The target is the Ylxp-like protein from Clostridium.

Target sequence: MIIGTAEIVIRISWANSLKEKRMVSRSILAKIKNKFNISVAEIENMDEHKKLTIGLCCVSNSTNKSNEIINEVINFIYDNTEGEVIDVFTEIL

Starting antibody Fv, numbered sequentially along each chain: VH: DVKLQESGGGLVQPGGSLKLSCAASGFTFSDYGMSWVRQTPEKRLEWVAYINRAGDTTYYPDTVKGRFTISRDNAKNTLYLQMNSLKEDTAMYYCARYSSPKYRSGLMEVWGAGTTVTVSS VL: DIQMTQSPSSLSASLGGKVTITCKASQDIFNYLAWYQHKPGKGPRLLIHYTRILRPGIPSRFSGSGSGRDYSFSISNLEPEDIATYYCLQYQDLPTFGGGTKLEIK

Predicted structure:
């Protein structure tokens, strides 16, 4: 069993409250959940309104397949987020 | 200030040995993975060793495997590279710290200025 | 090992101009690609990781793109401080560098 993981950090420079951040978070998480069969949630920096940290994981039978899925989700986030992706960390378990 | 400082380079004959040191300051050394990278006279960059933060996992490319040993002393904030059976190993040697204490990514972000090793008869 | 073929080996360009450097991987590297700037007497400086993410403090005139095996790096509005050698690095597996591109300003 191969587990792909990623952590994506998004800066929302215009957000001035946690409410504004949560609107961005809910929007992108819903879009990811609608398109991909993966587990995804906000995982860190819960108290920082200008920084959104998304965690995801997927299960597959190969390292290449896990990297393919992770790369597709990250590219989708780039194309569909209301913020700026500023960091990406990945790991295959 | 985050800083890495290499030392121990010099002139050595083929078949000889040399031990490099890298002194770390300005961060919690024991939280980070470390690597050695060399720049050859042809200006190619080559990764030559990795060690995880605990010091219990190491990786090497085939070109140096069995000849080079990376190690660390977390109490002394120092990274080492033991180089044996030297041959085509003339290069500037850099130590590098990985970018995140949380992840084992391959991103080498903090670098020293390097120390020169010359293998010549 | 994953081989990285970097082109060109050297470039000459005018201040204010734009240059593009390419790297081709021997296999898919799933955007696990970084770009480094290297100047004599200093260690390499990480500019871009994961193909196109700028590190903090790196000017937006630096950019990266690509996918699969084919990756590009560009510098627009060239400044004198951009004189350096540039390297790609894949980190999908054990890290390997491209051969480097020496940039000169004429």
């Amino acid at each position: 069993m191969i587990i792909g993981t990623a952590e994506i950090v998004i800066r929302i420079s215009w957000a001035n409250s946690l409410k504004e951040k949560r609107m961005v978070s809910r929007s992108i998480l819903a879009k990811i959940k609608n398109k991909f069969n993966i587990s995804v949630a906000e995982i860190e920096n819960m108290d920082e309104h200008k920084k959104l940290t998304i965690g995801l994981c997927c299960v597959s039978n190969s390292t290449n397949k896990s990297n393919e899925i992770i790369n597709e989700v990250i590219n989708f986030i780039y194309d569909n987020t209301e913020g700026e992706v500023i960091d990406v960390f990945t790991e295959i378990l | 200030d985050v800083k890495l400082q290499e030392s121990g380079g010099g002139l050595v004959q083929p078949g000889g040995s040399l031990k490099l040191s890298c002194a770390a300051s300005g961060f919690t050394f024991s939280d980070y993975g470390m690597s050695w990278v060399r720049q050859t006279p042809e200006k190619r960059l080559e990764w030559v060793a990795y060690i995880n933060r605990a010091g219990d996992t190491t990786y090497y490319p085939d070109t140096v495997k069995g000849r080079f040993t990376i190690s660390r002393d977390n109490a002394k904030n120092t990274l080492y590279l033991q180089m044996n059976s030297l041959k085509e190993d003339t290069a500037m040697y850099y130590c590098a710290r990985y970018s995140s204490p949380k992840y084992r990514s391959g991103l080498m972000e903090v670098w020293g200025a390097g120390t020169t090793v010359t293998v010549s008869s | 090992d994953i081989q990285m073929t970097q082109s060109p080996s050297s470039l000459s360009a005018s201040l204010g101009g734009k240059v593009t450097i390419t790297c081709k991987a021997s296999q898919d590297i799933f955007n696990y690609l970084a770009w480094y700037q290297h100047k004599p007497g200093k260690g390499p400086r990480l500019l871009i990781h994961y193909t196109r993410i700028l590190r903090p403090g790196i000017p937006s005139r630096f950019s990266g793109s690509g996918s699969g095996r084919d990756y590009s790096f560009s510098i627009s509005n060239l400044e004198p401080e951009d004189i350096a050698t540039y390297y790609c690095l894949q980190y999908q597996d054990l890290p390997t560098f491209g051969g480097g591109t020496k940039l000169e300003i004429k």

All structures and outcomes below are computed predictions, and none has been confirmed by experiment.

## Trial 1: light-chain I53Y

With light-chain I53Y, the complex is predicted to weaken relative to the parent, the best design so far. Ile53, in CDR-L2, packs against target strand residues Ile86, Asp87 and Val88. The tyrosine variant cannot be placed reliably, and its ring may be too bulky for this spot. The starting design remains the parent.

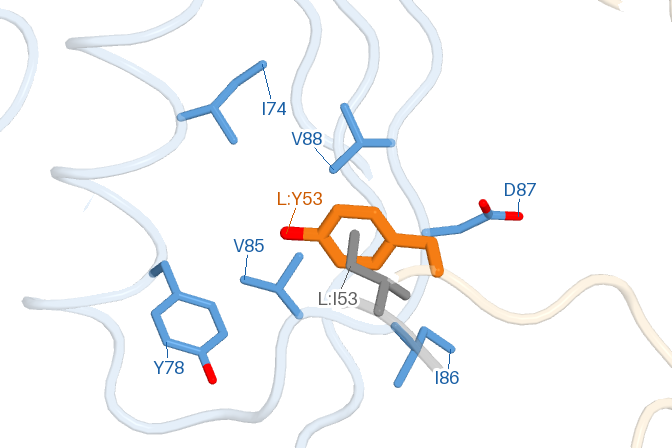
Light-chain I53Y near target Ile86, Asp87 and Val88, with the old side chain gray, the new one orange and target residues blue. The close-ups each come from a single predicted structure, whose polar contacts are dashed; the text counts only contacts that most of the models share.

## Trial 2: light-chain I53Q

Light-chain I53Q greatly worsens predicted binding, and the pose is again uncertain. A polar amide is probably a poor substitute for the branched hydrocarbon lying against target Ile86 and Val88. Both replacements suggest a need for a compact nonpolar side chain, and Ile53 stays.

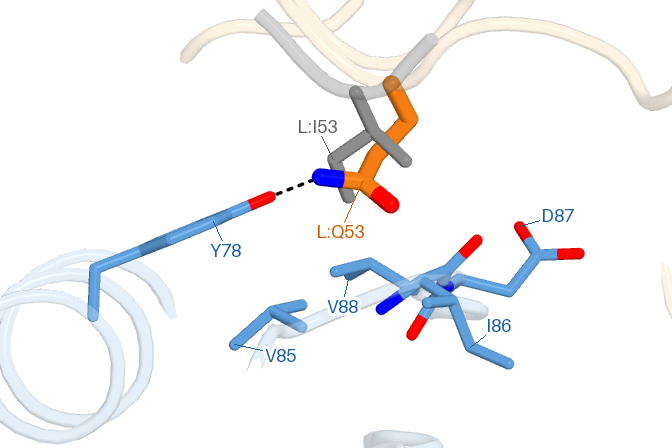
Light-chain I53Q near target Ile86, Asp87 and Val88.

## Trial 3: heavy-chain Y103L

Relative to the parent, predicted binding is essentially unchanged by heavy-chain Y103L. Tyr103, in CDR-H3, hydrogen-bonds to target Glu7 and packs against Glu7 and Phe89. Leucine keeps only the Phe89 contact, so nonpolar packing there may be sufficient. The parent keeps tyrosine.

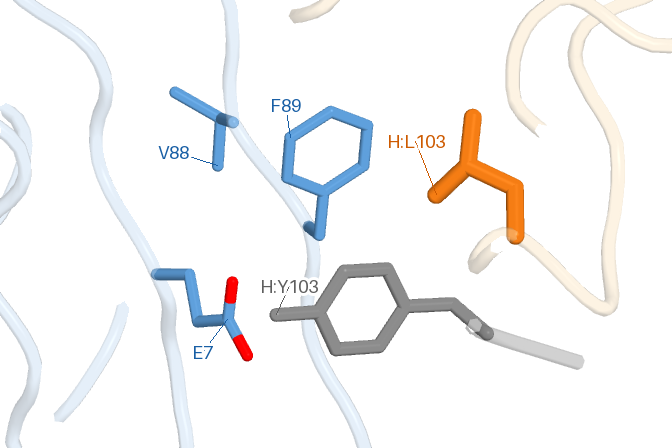
Heavy-chain Y103L near target Glu7 and Phe89.

## Trial 4: light-chain R52Q

Light-chain R52Q is a probable impairment. Arg52, in CDR-L2, rests against Tyr78 on the target helix, whereas the glutamine variant has no dependable pose. Arginine's long chain and flat, charged tip may suit an aromatic ring better than a shorter, neutral amide does. Arg52 is retained.

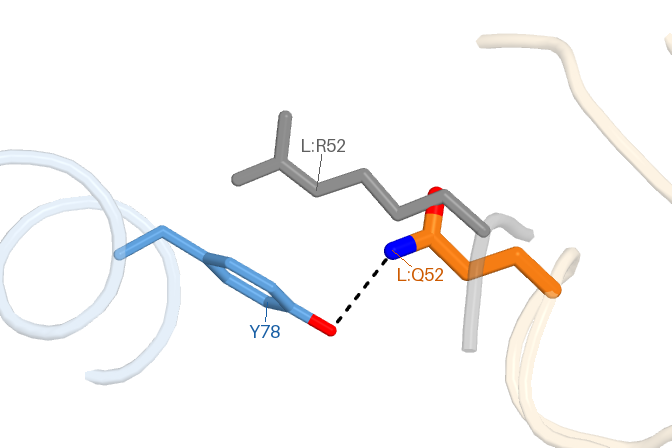
Light-chain R52Q near target Tyr78.

## Trial 5: light-chain L54G

After light-chain L54G, the modelled complex is about as strong as before. Leucine and glycine at this CDR-L2 position both only graze target Ile86, so the side chain appears to contribute little. The replacement is not adopted.

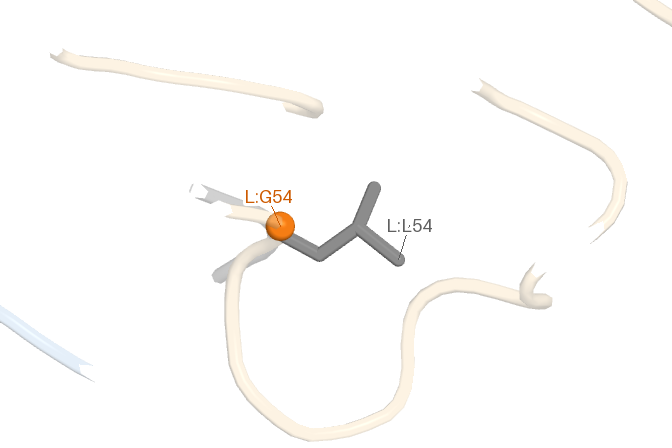
Light-chain L54G, with no target residue close enough to be drawn.

## Trial 6: light-chain Q92V

Light-chain Q92V improves predicted binding. This CDR-L3 residue makes only marginal contact with target Asn67 before and after. Elsewhere, light-chain framework residue His49 stops packing against target Asp87. These contacts do not explain the gain. The Val92 design becomes the parent.

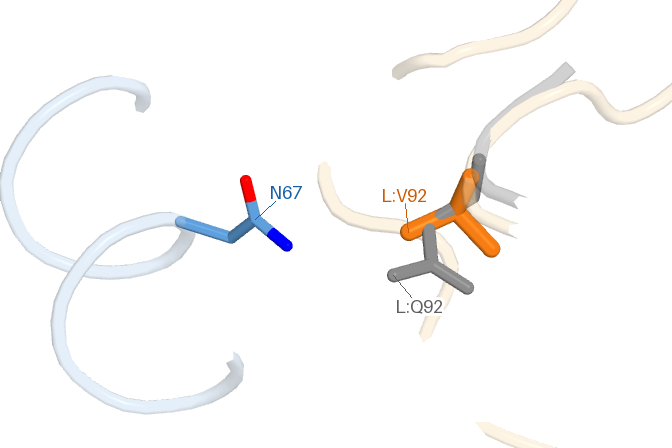
Light-chain Q92V near target Asn67.

## Trial 7: heavy-chain Y103F

Against the new parent, computed binding holds steady with heavy-chain Y103F. Removing the hydroxyl removes the hydrogen bond to target Glu7, but the ring still packs against Glu7 and Phe89 and now reaches Glu91. As with leucine, that bond seems dispensable when packing on Phe89 remains. Tyr103 stays.

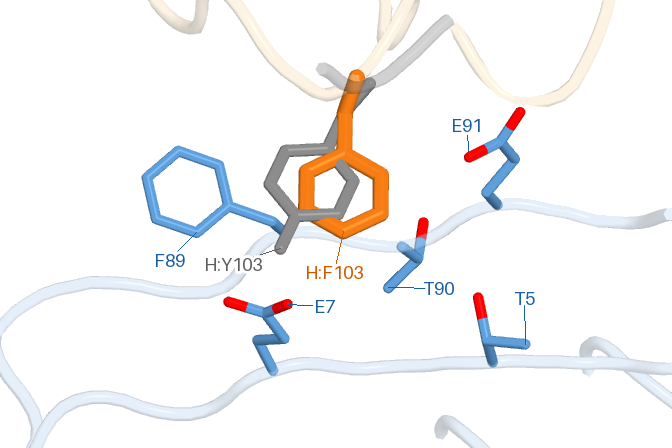
Heavy-chain Y103F near target Glu7, Phe89 and Glu91.

## Trial 8: heavy-chain R104Q

Heavy-chain R104Q probably makes no difference to binding. Arg104, in CDR-H3, forms a salt bridge with target Glu91, which glutamine merely brushes. The ion pair seems to add little, perhaps because water competes for both charges. The parent is unchanged.

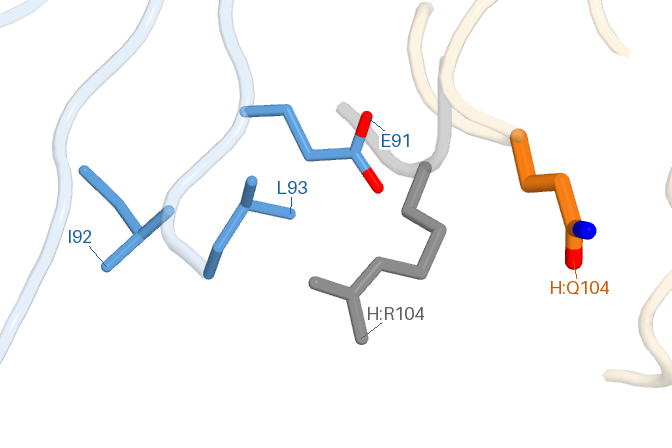
Heavy-chain R104Q near target Glu91, Ile92 and Leu93.

## Trial 9: heavy-chain R104E

With heavy-chain R104E, the predicted strength of the complex stays much the same. The salt bridge to target Glu91 disappears, and glutamate makes no lasting contact with the target. Tolerance of a reversed charge suggests that this side chain can turn toward solvent. Arginine is kept.

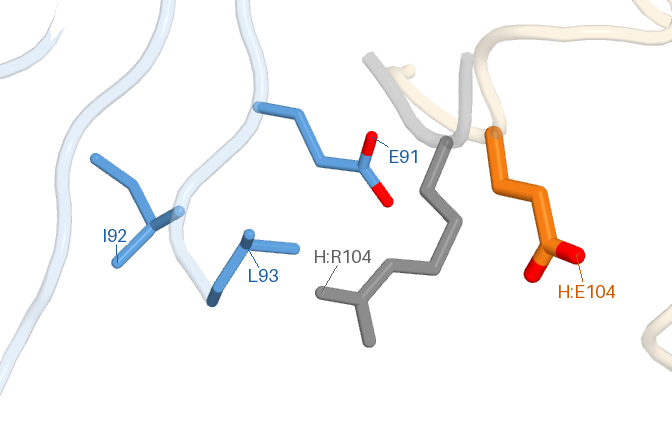
Heavy-chain R104E near target Glu91, Ile92 and Leu93.

## Trial 10: light-chain R52S

Light-chain R52S worsens predicted binding. Where arginine packs against target Tyr78, the short serine hardly reaches the ring. Together with the glutamine result, this suggests that arginine's reach, and possibly its charge, matters here. Arg52 remains.

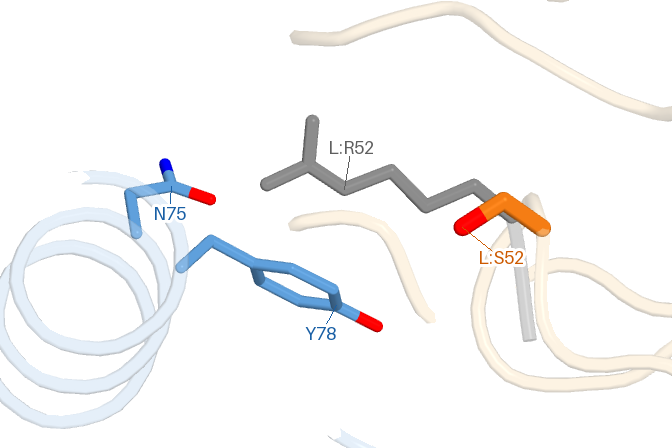
Light-chain R52S near target Asn75 and Tyr78.

## Trial 11: light-chain Y50W

Modelled binding stays level with the parent's after light-chain Y50W. Tyr50, in CDR-L2, hydrogen-bonds to target Asn71 and packs against Ile74 and Val88, spanning helix and strand. Tryptophan loses the hydrogen bond, keeps the packing and also meets target Thr90. The added surface may offset the lost bond. Tyrosine is retained.

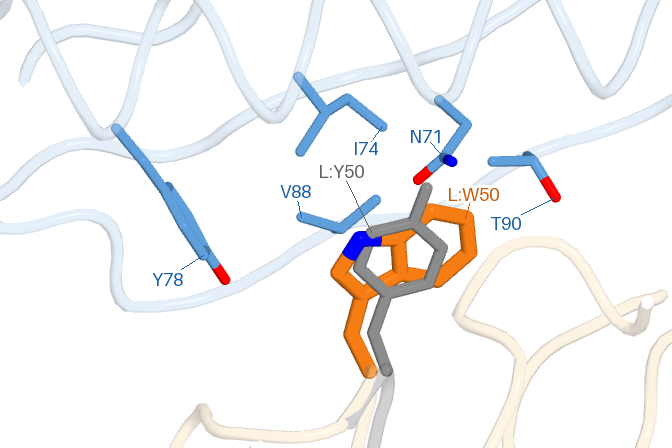
Light-chain Y50W near target Asn71, Ile74, Val88 and Thr90.

## Trial 12: light-chain F30T

Light-chain F30T is a probable impairment, and a large one. Phe30, in CDR-L1, lies along the target helix against Asn64, Asn67, Glu68 and Asn71. The threonine variant has no well-defined binding position. A broad ring can cover successive helical turns, even polar ones, and threonine is likely too small to do so. Phe30 stays.

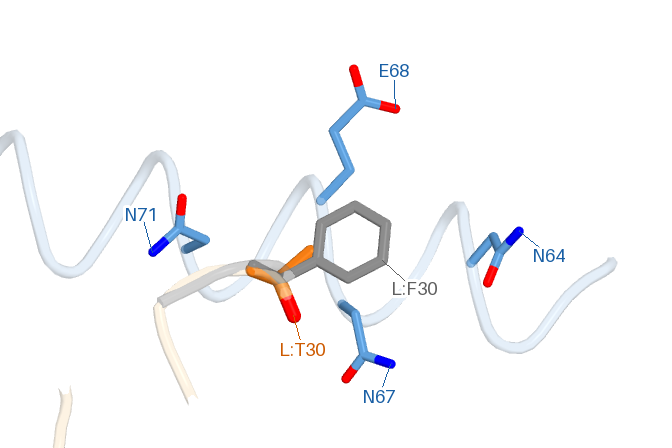
Light-chain F30T, laid onto the parent's pose, near target Asn64, Asn67, Glu68 and Asn71.

## Trial 13: heavy-chain S105N

With heavy-chain S105N, the complex is expected to hold about as well as before. Ser105, in CDR-H3, lightly touches target Thr90, and asparagine lightly touches both Phe89 and Thr90. Such glancing contacts apparently give little reason to prefer either small polar residue. The parent keeps serine.

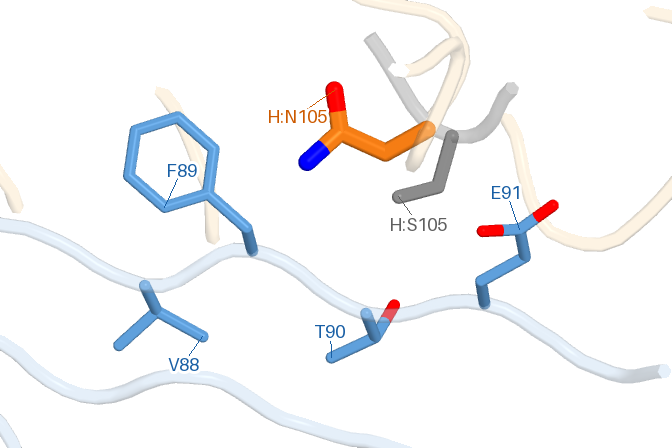
Heavy-chain S105N near target Phe89 and Thr90.

## Trial 14: light-chain R52E

Light-chain R52E sharply worsens predicted binding. The variant lacks the arginine that packs against target Tyr78, and its placement is unresolved. Glutamate fares worse than glutamine or serine, which suggests an additional penalty for negative charge beside the electron-rich ring. Arg52 is kept.

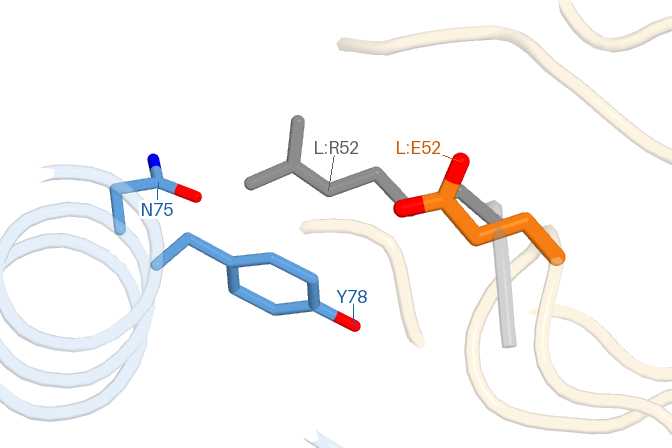
Light-chain R52E near target Asn75 and Tyr78.

## Trial 15: heavy-chain R104S

Relative to the parent, heavy-chain R104S leaves computed binding about the same. Serine gives up the salt bridge to target Glu91 and forms no persistent contact in its place. With glutamine and glutamate also tolerated, neither length nor charge appears important here. The replacement is not carried forward.

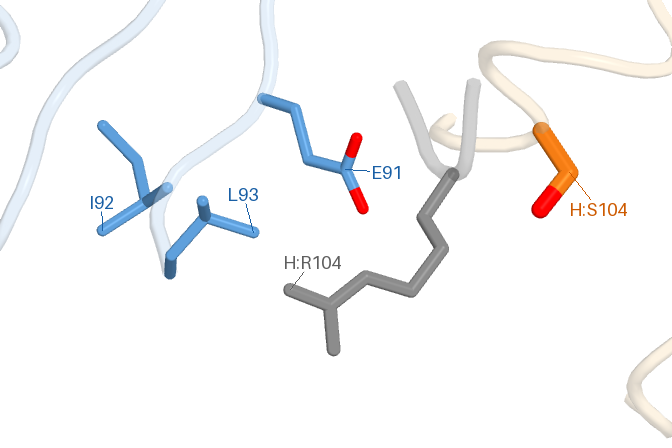
Heavy-chain R104S near target Glu91, Ile92 and Leu93.

## Trial 16: light-chain N31Q

Light-chain N31Q is a probable improvement. Asn31, in CDR-L1, only packs against target Asn71. Glutamine keeps that contact and hydrogen-bonds to both Asn71 and Asn75. Its extra methylene likely brings the amide, both a donor and an acceptor, within reach of these amides on neighboring helical turns. Gln31 joins Val92 in the parent.

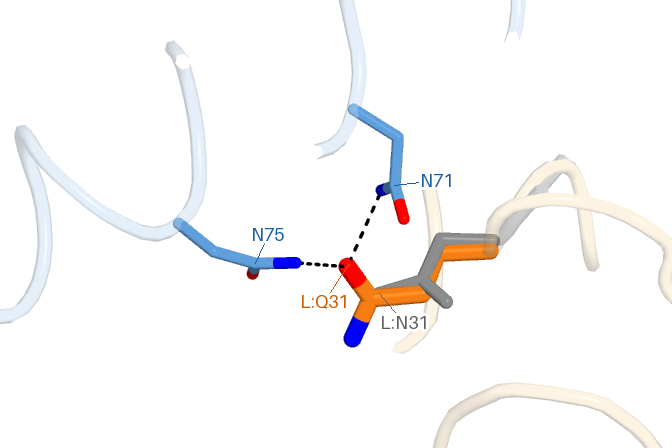
Light-chain N31Q near target Asn71 and Asn75.

## Trial 17: light-chain Y32Q

Owing to light-chain Y32Q, the predicted complex strengthens. Tyr32, in CDR-L1, hydrogen-bonds to and packs against target Asn67 and Thr90, while glutamine keeps only the hydrogen bond to Asn67. Elsewhere, heavy-chain Tyr103 gains packing against target Glu7, and the backbone of heavy-chain Arg104 gains a hydrogen bond to target Glu91. The local losses do not explain the result, but the slimmer side chain may let CDR-H3 settle against the target strands. The replacement is adopted.

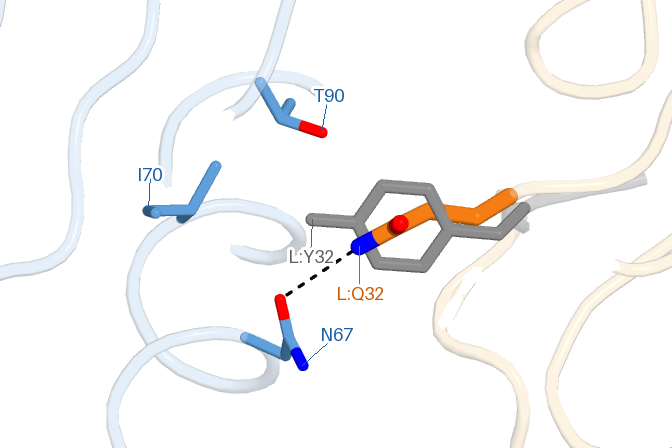
Light-chain Y32Q near target Asn67, Ile70 and Thr90.

## Final design and target preferences

The best design carries light-chain N31Q, Y32Q and Q92V. Its predicted binding is far better than that of the starting design, and its interface is modelled with confidence.

Final sequence: VH: DVKLQESGGGLVQPGGSLKLSCAASGFTFSDYGMSWVRQTPEKRLEWVAYINRAGDTTYYPDTVKGRFTISRDNAKNTLYLQMNSLKEDTAMYYCARYSSPKYRSGLMEVWGAGTTVTVSS VL: DIQMTQSPSSLSASLGGKVTITCKASQDIFQQLAWYQHKPGKGPRLLIHYTRILRPGIPSRFSGSGSGRDYSFSISNLEPEDIATYYCLQYVDLPTFGGGTKLEIK

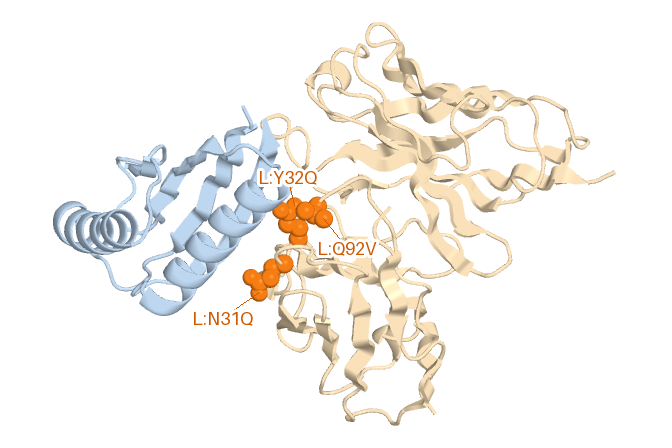
The final complex, with the target pale blue, the binder pale orange and side chains that differ from the start as orange spheres.

The predictions favor a light chain that grips both the target helix and the adjacent strand. They call for a broad ring at light-chain position 30 over target Asn64 to Asn71, arginine at 52 against target Tyr78, and isoleucine at 53 against target Ile86 to Val88. They disfavor threonine at 30, shorter or especially acidic residues at 52, and tyrosine or especially glutamine at 53.

Glutamines at light-chain positions 31 and 32 are favored opposite target Asn67, Asn71 and Asn75, as is valine at 92, for reasons the contacts leave open. Light-chain position 50 accepts tyrosine or tryptophan over target Ile74 and Val88, and position 54 tolerates loss of its side chain.

The heavy chain appears more permissive. Position 103 accepts tyrosine, phenylalanine or leucine against target Phe89, and the replacements at 104 and 105 have little predicted effect. In the final model, light-chain His49 and Arg55 also engage target Asp87, and heavy-chain Lys102 pairs with target Glu44, but these positions are not varied and their importance is unknown.